# Fitting a nanobody to a glutaredoxin surface

How does a binder cover exposed hydrophobic groups without stranding the charges beside them? That was the problem posed by a glutaredoxin domain-containing protein from Tissierellia. Its site mixed proline, valine and isoleucine with acidic side chains on helices, next to a loop offering backbone hydrogen bonds.

Target sequence: MISKKVVFGSKLCPDCIVMKNELDKRNIKYLYLDITENLANLKKFLKFRENRAFDFAKENGSIGIPAMVINDGEKIIFSIEEFDKLNK

Starting nanobody: QVQLVESGGGVVQTGDSLMLSCTVSGHTFISYYMGWFRQTPRKQREFVAAIHSVVDYTIYGNSVKGRFTVSRDNAKNMVYLRMNSLKPEDTAVYFCAVNRGYSDLVPREKLYKYWGQGTQVTVSS

A model of the two together, with the target as the first chain:
């Protein structure tokens, strides 16, 4: 069963660039939404950002990207290392 | 475990240049920031500069922008801070540190979990 993966990021975000590159190297299927490219992507991100998974970002004044949203929010992760843990 | 070791500190004159080095080892992180901070006796620790481990991204504190340059050599596990046009105000203990935090919070000291022991830089006169 292939999980649905949406990665919210930005070309201005170094960690987002790394996550995208690591996922591409692994041939992982995902949809990449750059939140600095257009308002529709930003609006979609802000809805997910209401999730408690983003409490760290809210508390620290961070945007909270890269964020990989799996299966419409069943799981939200923020690093390639976290992604690797799910696949074990 | 993560180990950071600074070197290259010393006593120099106003206007001189100096290069600090930091050896970073004992980790498997893919994406992280290596940051330089400095501590003076009478002030809080100040963010100096940081460089990303993979992409060409650097950020500088306002007091050093234009004078300091951070760089890396991943083959040697080294990060460098070249300090030009040094001033007495640059006198401090300089620390390297590692931040696996968020790109937009790179100057935030509290997000750096791994720190070196520090190296003293003294700028006379």
């Amino acid at each position: 069963m292939i999980s649905k993966k949406v990665v919210f990021g930005s070309k201005l975000c170094p960690d987002c660039i790394v996550m995208k590159n690591e996922l591409d190297k692994r041939n992982i299927k995902y949809l990449y939404l750059d939140i600095t490219e257009n308002l529709a992507n930003l609006k979609k991100f802000l809805k997910f950002r209401e999730n408690r998974a983003f409490d760290f970002a809210k508390e620290n004044g961070s945007i909270g990207i890269p964020a990989m949203v799996i299966n419409d929010g069943e799981k939200i992760i923020f690093s390639i290392e976290e992604f690797d843990k799910l696949n074990k | 475990q993560v180990q950071l070791v600074e070197s290259g500190g010393g006593v120099v004159q106003t206007g001189d240049s100096l290069m600090l080095s930091c050896t970073v080892s004992g980790h498997t992180f893919i994406s992280y920031y290596m940051g330089w901070f400095r501590q003076t006796p009478r002030k809080q620790r100040e963010f100096v500069a940081a460089i990303h481990s993979v992409v060409d991204y650097t950020i500088y504190g306002n007091s050093v922008k234009g004078r300091f340059t951070v760089s890396r050599d991943n083959a040697k596990n080294m990060v460098y801070l070249r300090m030009n046009s040094l001033k007495p105000e640059d006198t401090a203990v300089y620390f390297c540190a590692v931040n696996r935090g968020y790109s937009d919070l790179v100057p935030r000291e509290k997000l750096y979990k791994y720190w070196g022991q520090g190296t003293q830089v003294t700028v006379s006169s």

The structures and outcomes described here are unverified predictions from a structural model, not measurements. Numbering runs sequentially along each chain, without an antibody scheme. Every mutation was made in the nanobody, and each mutant was compared with the template, the best design up to that point.

## V55F/Y57D

In CDR2, V55 and Y57 both lay against target P14, and V55 also reached target I17. Changing them was computed to be strongly unfavorable, and the model could not place the mutant reliably. Phenylalanine may have been too bulky, or aspartate a poor cover for proline.

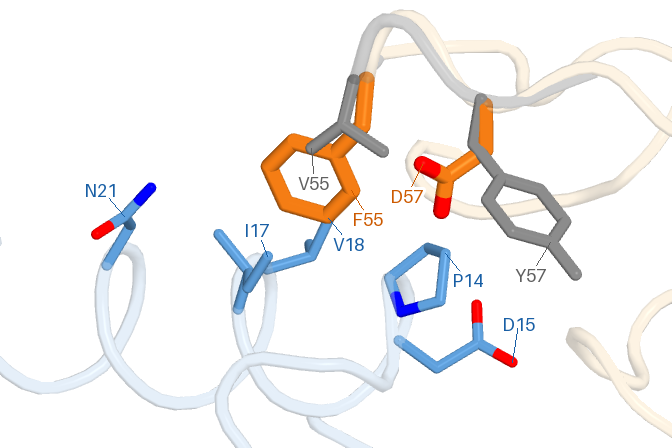
V55F/Y57D overlaid on the template pose near target P14 and I17, with old side chains gray, new ones orange and target residues blue. Only one of the repeated predictions is pictured each time, with dashes for its possible hydrogen bonds; a bond that most other predictions lack is treated as absent in the text.

## H52K/R108G

H52 touched target P14 and hydrogen-bonded to target D15, while R108 in CDR3 bonded to the backbone of target N60. The computed effect was highly unfavorable. No dependable pose emerged, perhaps because both sides of the interface were disturbed at once.

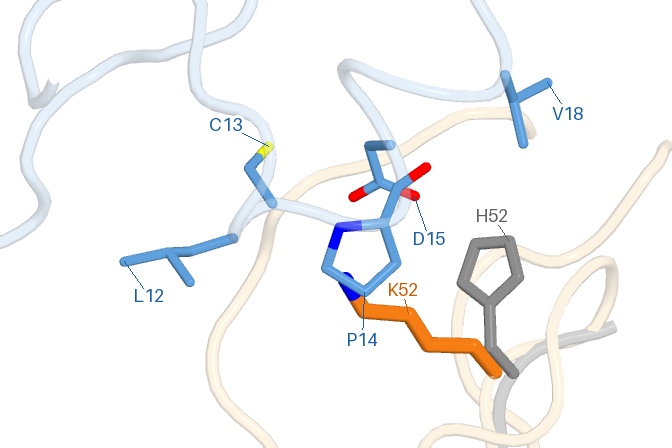
H52K overlaid on the template pose near target P14 and D15.

## Y57R/S103R

Arginines replaced Y57, on target P14, and S103, which hydrogen-bonded to target D15. This too was computed to be very unfavorable, leaving the pose uncertain. Positive charge might seem to suit an acidic site, but long, charged side chains may fit poorly around the proline.

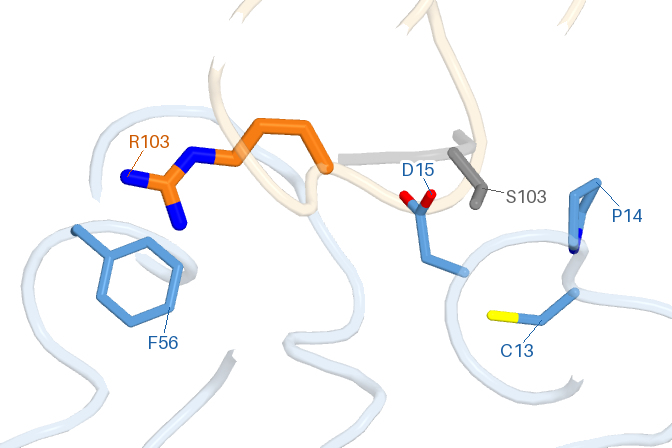
S103R overlaid on the template pose near target C13, P14 and D15.

## H52T/R100K

H52 contacted target P14 and D15, and R100 formed a salt bridge with target E81. The mutant was computed to be strongly unfavorable and had no convincing pose. Lysine preserved the charge, but both replacements were shorter and may have fallen short of their partners.

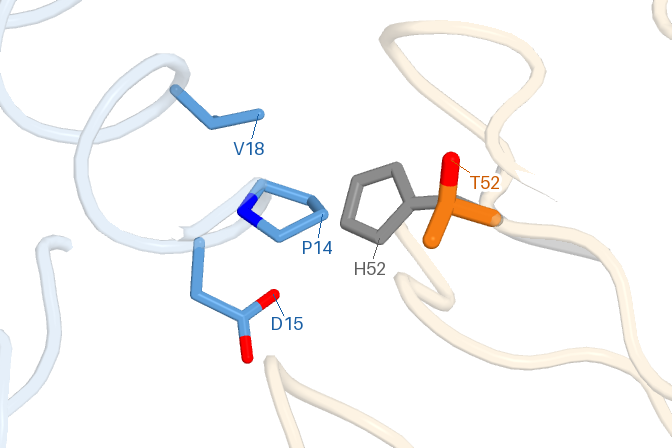
H52T overlaid on the template pose near target P14, D15 and V18.

## M34V/S103M

M34 had no stable contact with the target, whereas S103 bonded to target D15. The pair was computed to be favorable and became the template.

V34 stayed out of contact, but M103 settled against target C13 and P14, and nanobody Y33 now touched and hydrogen-bonded to D15. Methionine plausibly covered a nonpolar patch while tyrosine satisfied the aspartate, although an indirect contribution from V34 remained possible.

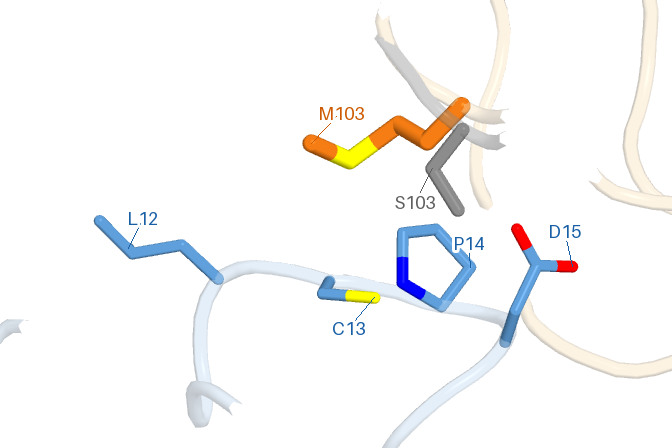
S103M beside target L12, C13, P14 and D15.

## G101Y/R108P

G101 only grazed target D15, and R108 bonded to the target N60 backbone. Together, the mutations were computed to be unfavorable.

Y101 reached target F56 and nanobody K110 bonded to N60, but P108 made no lasting contact. Nanobody M103 also left target P14, and L105 left target N60 and S62. Adding proline while removing glycine may have distorted CDR3.

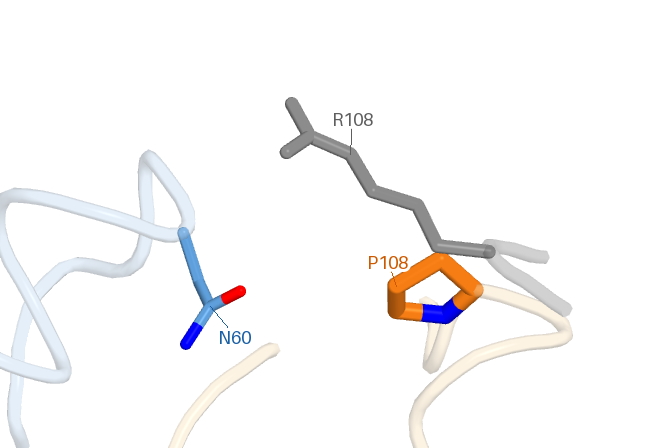
R108P near target N60.

## I30T/G101Y

In CDR1, I30 rested on target E22 and bonded through its backbone to target E81; G101 lay at the edge of target D15. The computed result was unfavorable.

T30 kept the backbone bond, added another hydrogen bond to E81 and exchanged E22 for target I80. Y101 found no consistent partner, so the tyrosine may have cost more than the added bond returned.

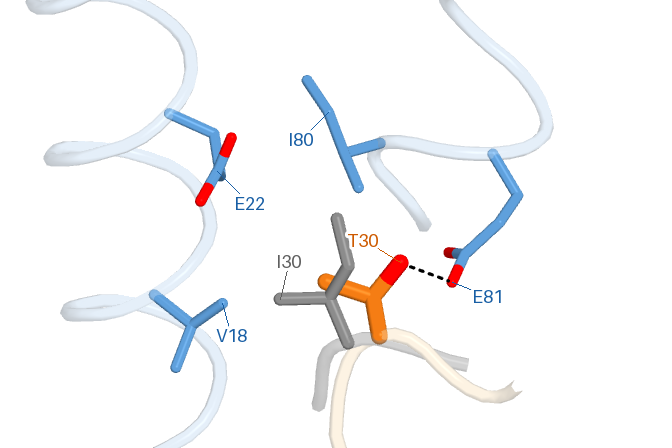
I30T among target V18, E22, I80 and E81.

## S31T/D104V

S31 bonded to target D15 and touched target V18. D104 lay against target S62, bonding to it and to the backbone of target I63. Replacing both was computed to be severely unfavorable, with no trustworthy pose. Valine's side chain cannot hydrogen-bond, and threonine's extra methyl may have crowded a tight spot.

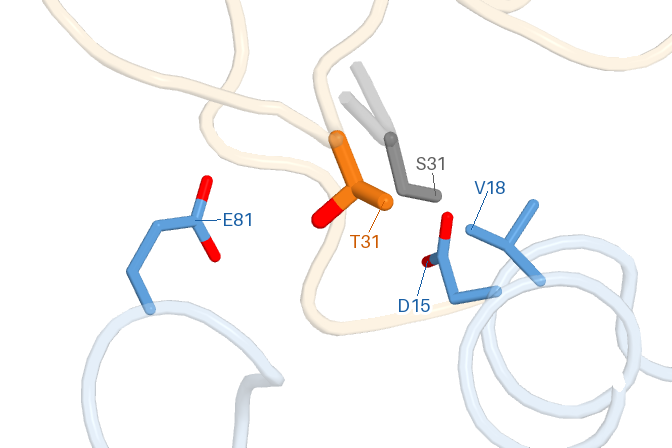
S31T near target D15, V18 and E81.

## G101Y/M103S

G101 skimmed target D15, while M103 covered target C13 and P14. This combination was computed to be unfavorable.

Y101 hardly engaged D15, and S103 offered a backbone bond to it in place of methionine's packing. Every mutant carrying G101Y had fallen behind, but always with a second mutation, so the blame could not be divided.

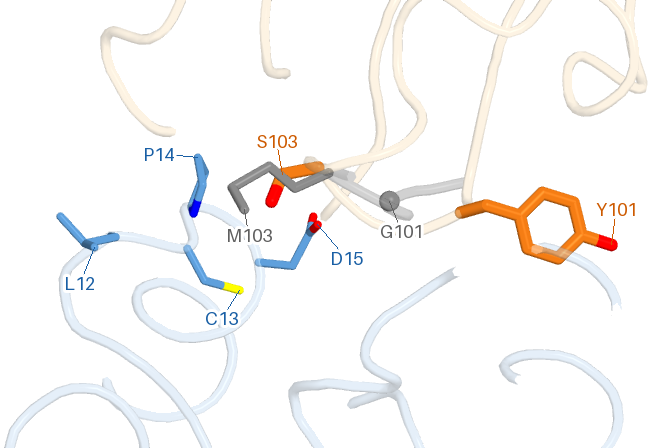
M103S and G101Y near target C13, P14 and D15.

## I30F/S31G

I30 contacted target E22 and E81, and its neighbor S31 contacted target D15 and V18. The change was computed to be unfavorable.

F30 spread across target E22, I80 and E81 and retained the backbone bond. G31, however, lost the D15 bond and scarcely reached V18. The larger ring apparently did not make up for the missing serine.

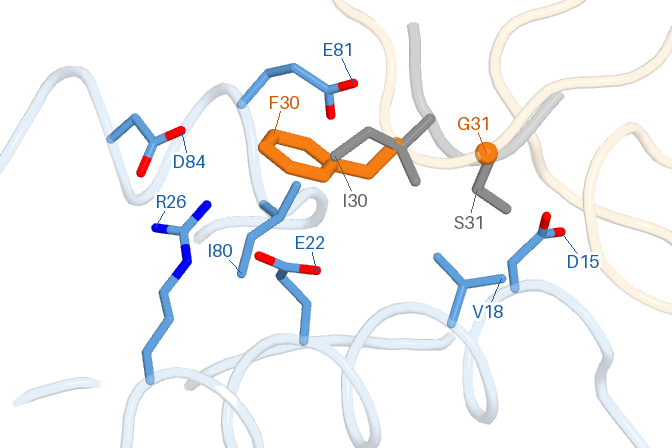
I30F/S31G near target D15, V18, E22, I80 and E81.

## M103S/K113D

M103 sat on target C13 and P14, while K113 had no regular target partner. An unfavorable effect was computed.

S103 bonded to target D15 through both backbone and side chain, D113 made no stable contact, and nanobody R100 lost its salt bridge to target E81. The result again suggested that packing was worth more than hydrogen bonding at 103, though the charge reversal could also have mattered.

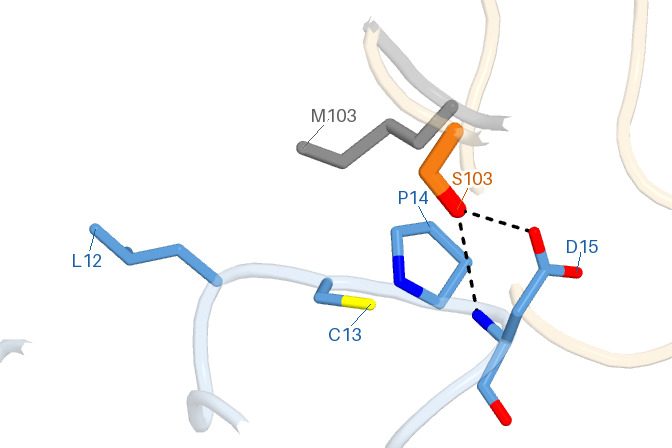
M103S beside target C13, P14 and D15.

## I30Y/H52Y

Tyrosines replaced I30, next to target E22 and E81, and H52, next to target P14 and D15. They were computed to be highly unfavorable.

Locally, both looked productive: Y30 added a bond to E22, Y52 kept one to D15, and both reached target V18. Yet nanobody S31 lost D15 and V18, and V55 lost target I17. The large rings probably displaced their smaller neighbors.

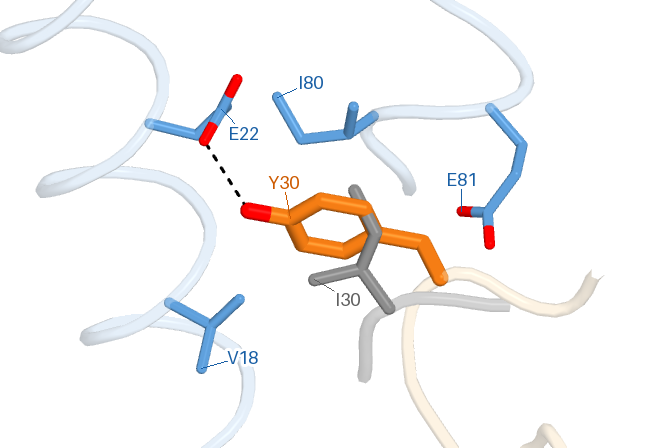
I30Y among target V18, E22, I80 and E81.

## D104E/L111F

D104 bonded to target S62 and the target I63 backbone, while L111 only brushed target N60. These mutations were computed to be favorable and were carried forward.

E104 preserved the hydrogen bonds and also packed against I63, while F111 lay against target F56 and N60. Either or both could have helped by adding contact while preserving the polar pairing.

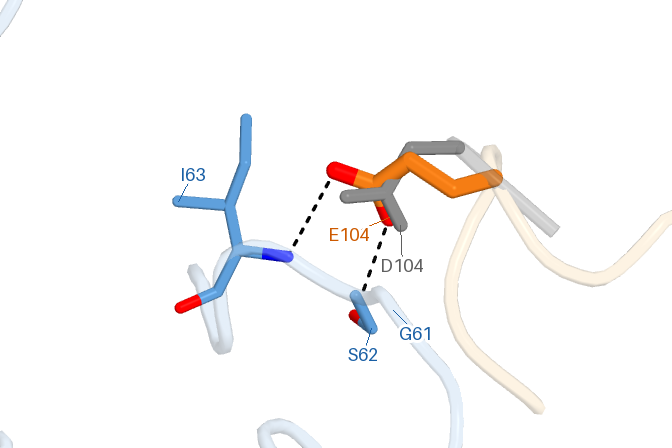
D104E beside target G61, S62 and I63.

## L105S/R108T

L105 covered target F56, N60 and S62, and R108 bonded to the N60 backbone. Shortening them was computed to be unfavorable. Neither S105 nor T108 maintained contact, suggesting that this part of the target called for side chains with more reach.

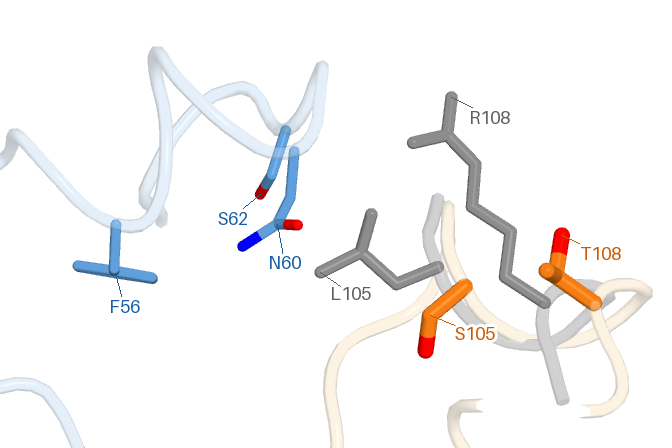
L105S/R108T near target F56, N60 and S62.

## S31V/R100N

S31 bonded to target D15 and touched target V18, while R100 paired with target E81. The computed outcome was strongly unfavorable.

V31 touched D15 and V18 without the hydrogen bond, N100 lost hold of the target, and nanobody V55 left target I17. New contacts from nanobody F29 to E81 and the M103 backbone to D15 did not compensate. Putting a hydrophobic group against a carboxylate was a likely cost.

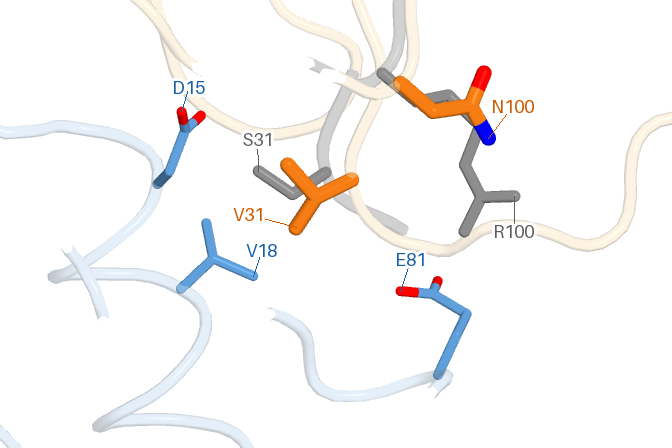
S31V/R100N near target D15, V18 and E81.

## H52T/V55W

H52 and V55 shared target P14, also contacting target D15 and I17, respectively. This pairing was computed to be very unfavorable, and its placement was unresolved. As with V55F, an aromatic ring may have overfilled the space, but H52T had also appeared in an earlier unfavorable pair.

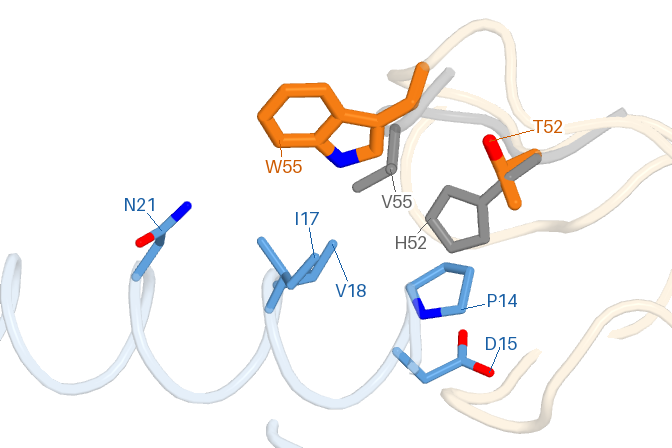
V55W/H52T overlaid on the template pose near target P14, D15 and I17.

## F29I/Y102G

F29 made only a glancing contact with target E81, whereas Y102 lay across target F56, S62, G64 and I65. The mutant was computed to be favorable and became the template.

I29 packed against E81, while G102 merely grazed target D15. Nanobody I30 gained target V18, and the M103 backbone bonded to D15. Meanwhile, the bonds from nanobody H52 to D15 and E104 to S62 disappeared, as did the R100 salt bridge. The contacts did not readily explain the gain; glycine may have let CDR3 relax.

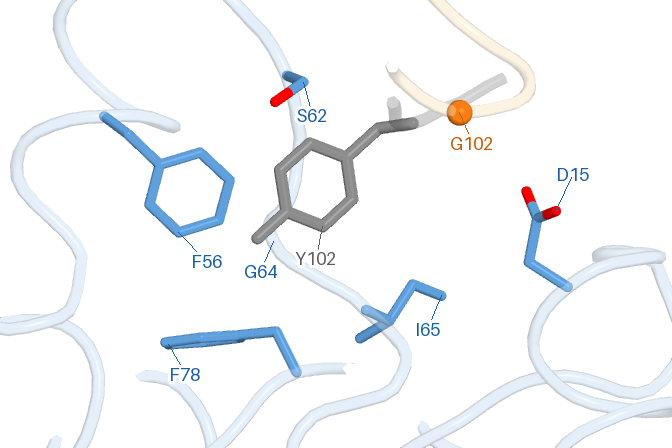
Y102G near target D15, F56, S62, G64 and I65.

## I29L/H52D

I29 rested on target E81 and H52 on target P14. Their replacement was computed to be strongly unfavorable, and no reliable pose was found. Aspartate near target D15 may have been repelled, although the leucine was not tested alone.

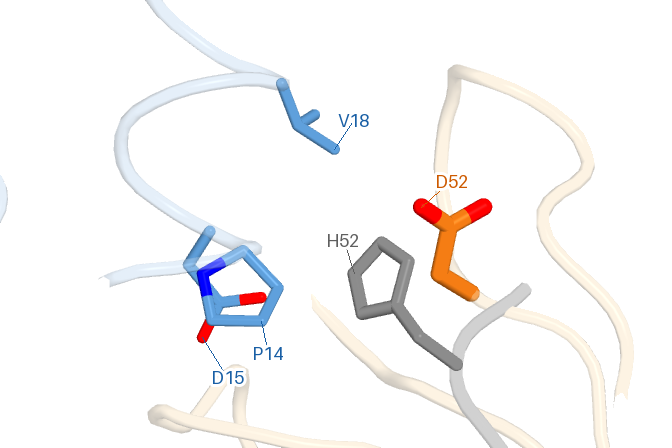
H52D near target P14, D15 and V18.

## What this target wants from a binder

The best design carried F29I/M34V/Y102G/S103M/D104E/L111F. It was computed to be far more favorable than the start, with a confidently predicted interface.

Final nanobody: QVQLVESGGGVVQTGDSLMLSCTVSGHTIISYYVGWFRQTPRKQREFVAAIHSVVDYTIYGNSVKGRFTVSRDNAKNMVYLRMNSLKPEDTAVYFCAVNRGGMELVPREKFYKYWGQGTQVTVSS

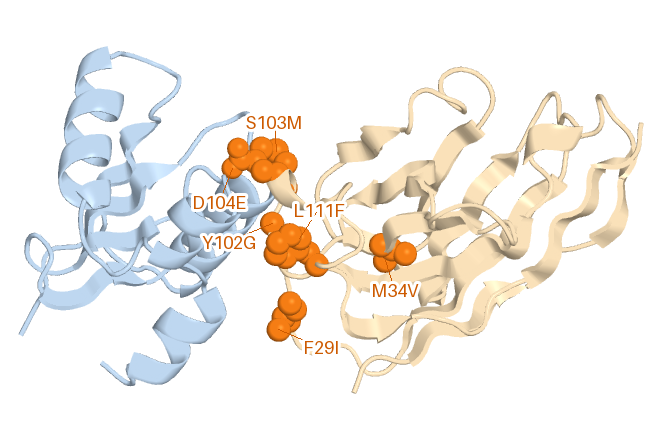
The final complex, with the target pale blue, the nanobody pale orange and side chains that differ from the start shown as orange spheres.

Because mutations came in pairs, individual preferences remain inferences. Around target C13, P14, I17 and V18, the predictions favor close packing from nanobody H52, Y57, small valines at 54 and 55, and a flexible, nonpolar M103. For target D15, they favor neutral hydrogen-bond donors: S31, Y33 and the backbone at 103.

Near target E22 and E81, they favor isoleucines at 29 and 30, with a backbone bond from 30. The R100 salt bridge was absent from the best design. Along the target's N60–I63 stretch, they favor a carboxylate at 104 and a long donor at 108 to meet the backbone, supported by hydrophobic L105 and F111.

The predictions argue against combinations that replace H52 or S31, put aromatics at 30, 55 or 101, introduce charge at 57, or shorten 105 and 108. Added contacts were no guarantee of improvement, particularly when neighboring residues lost theirs.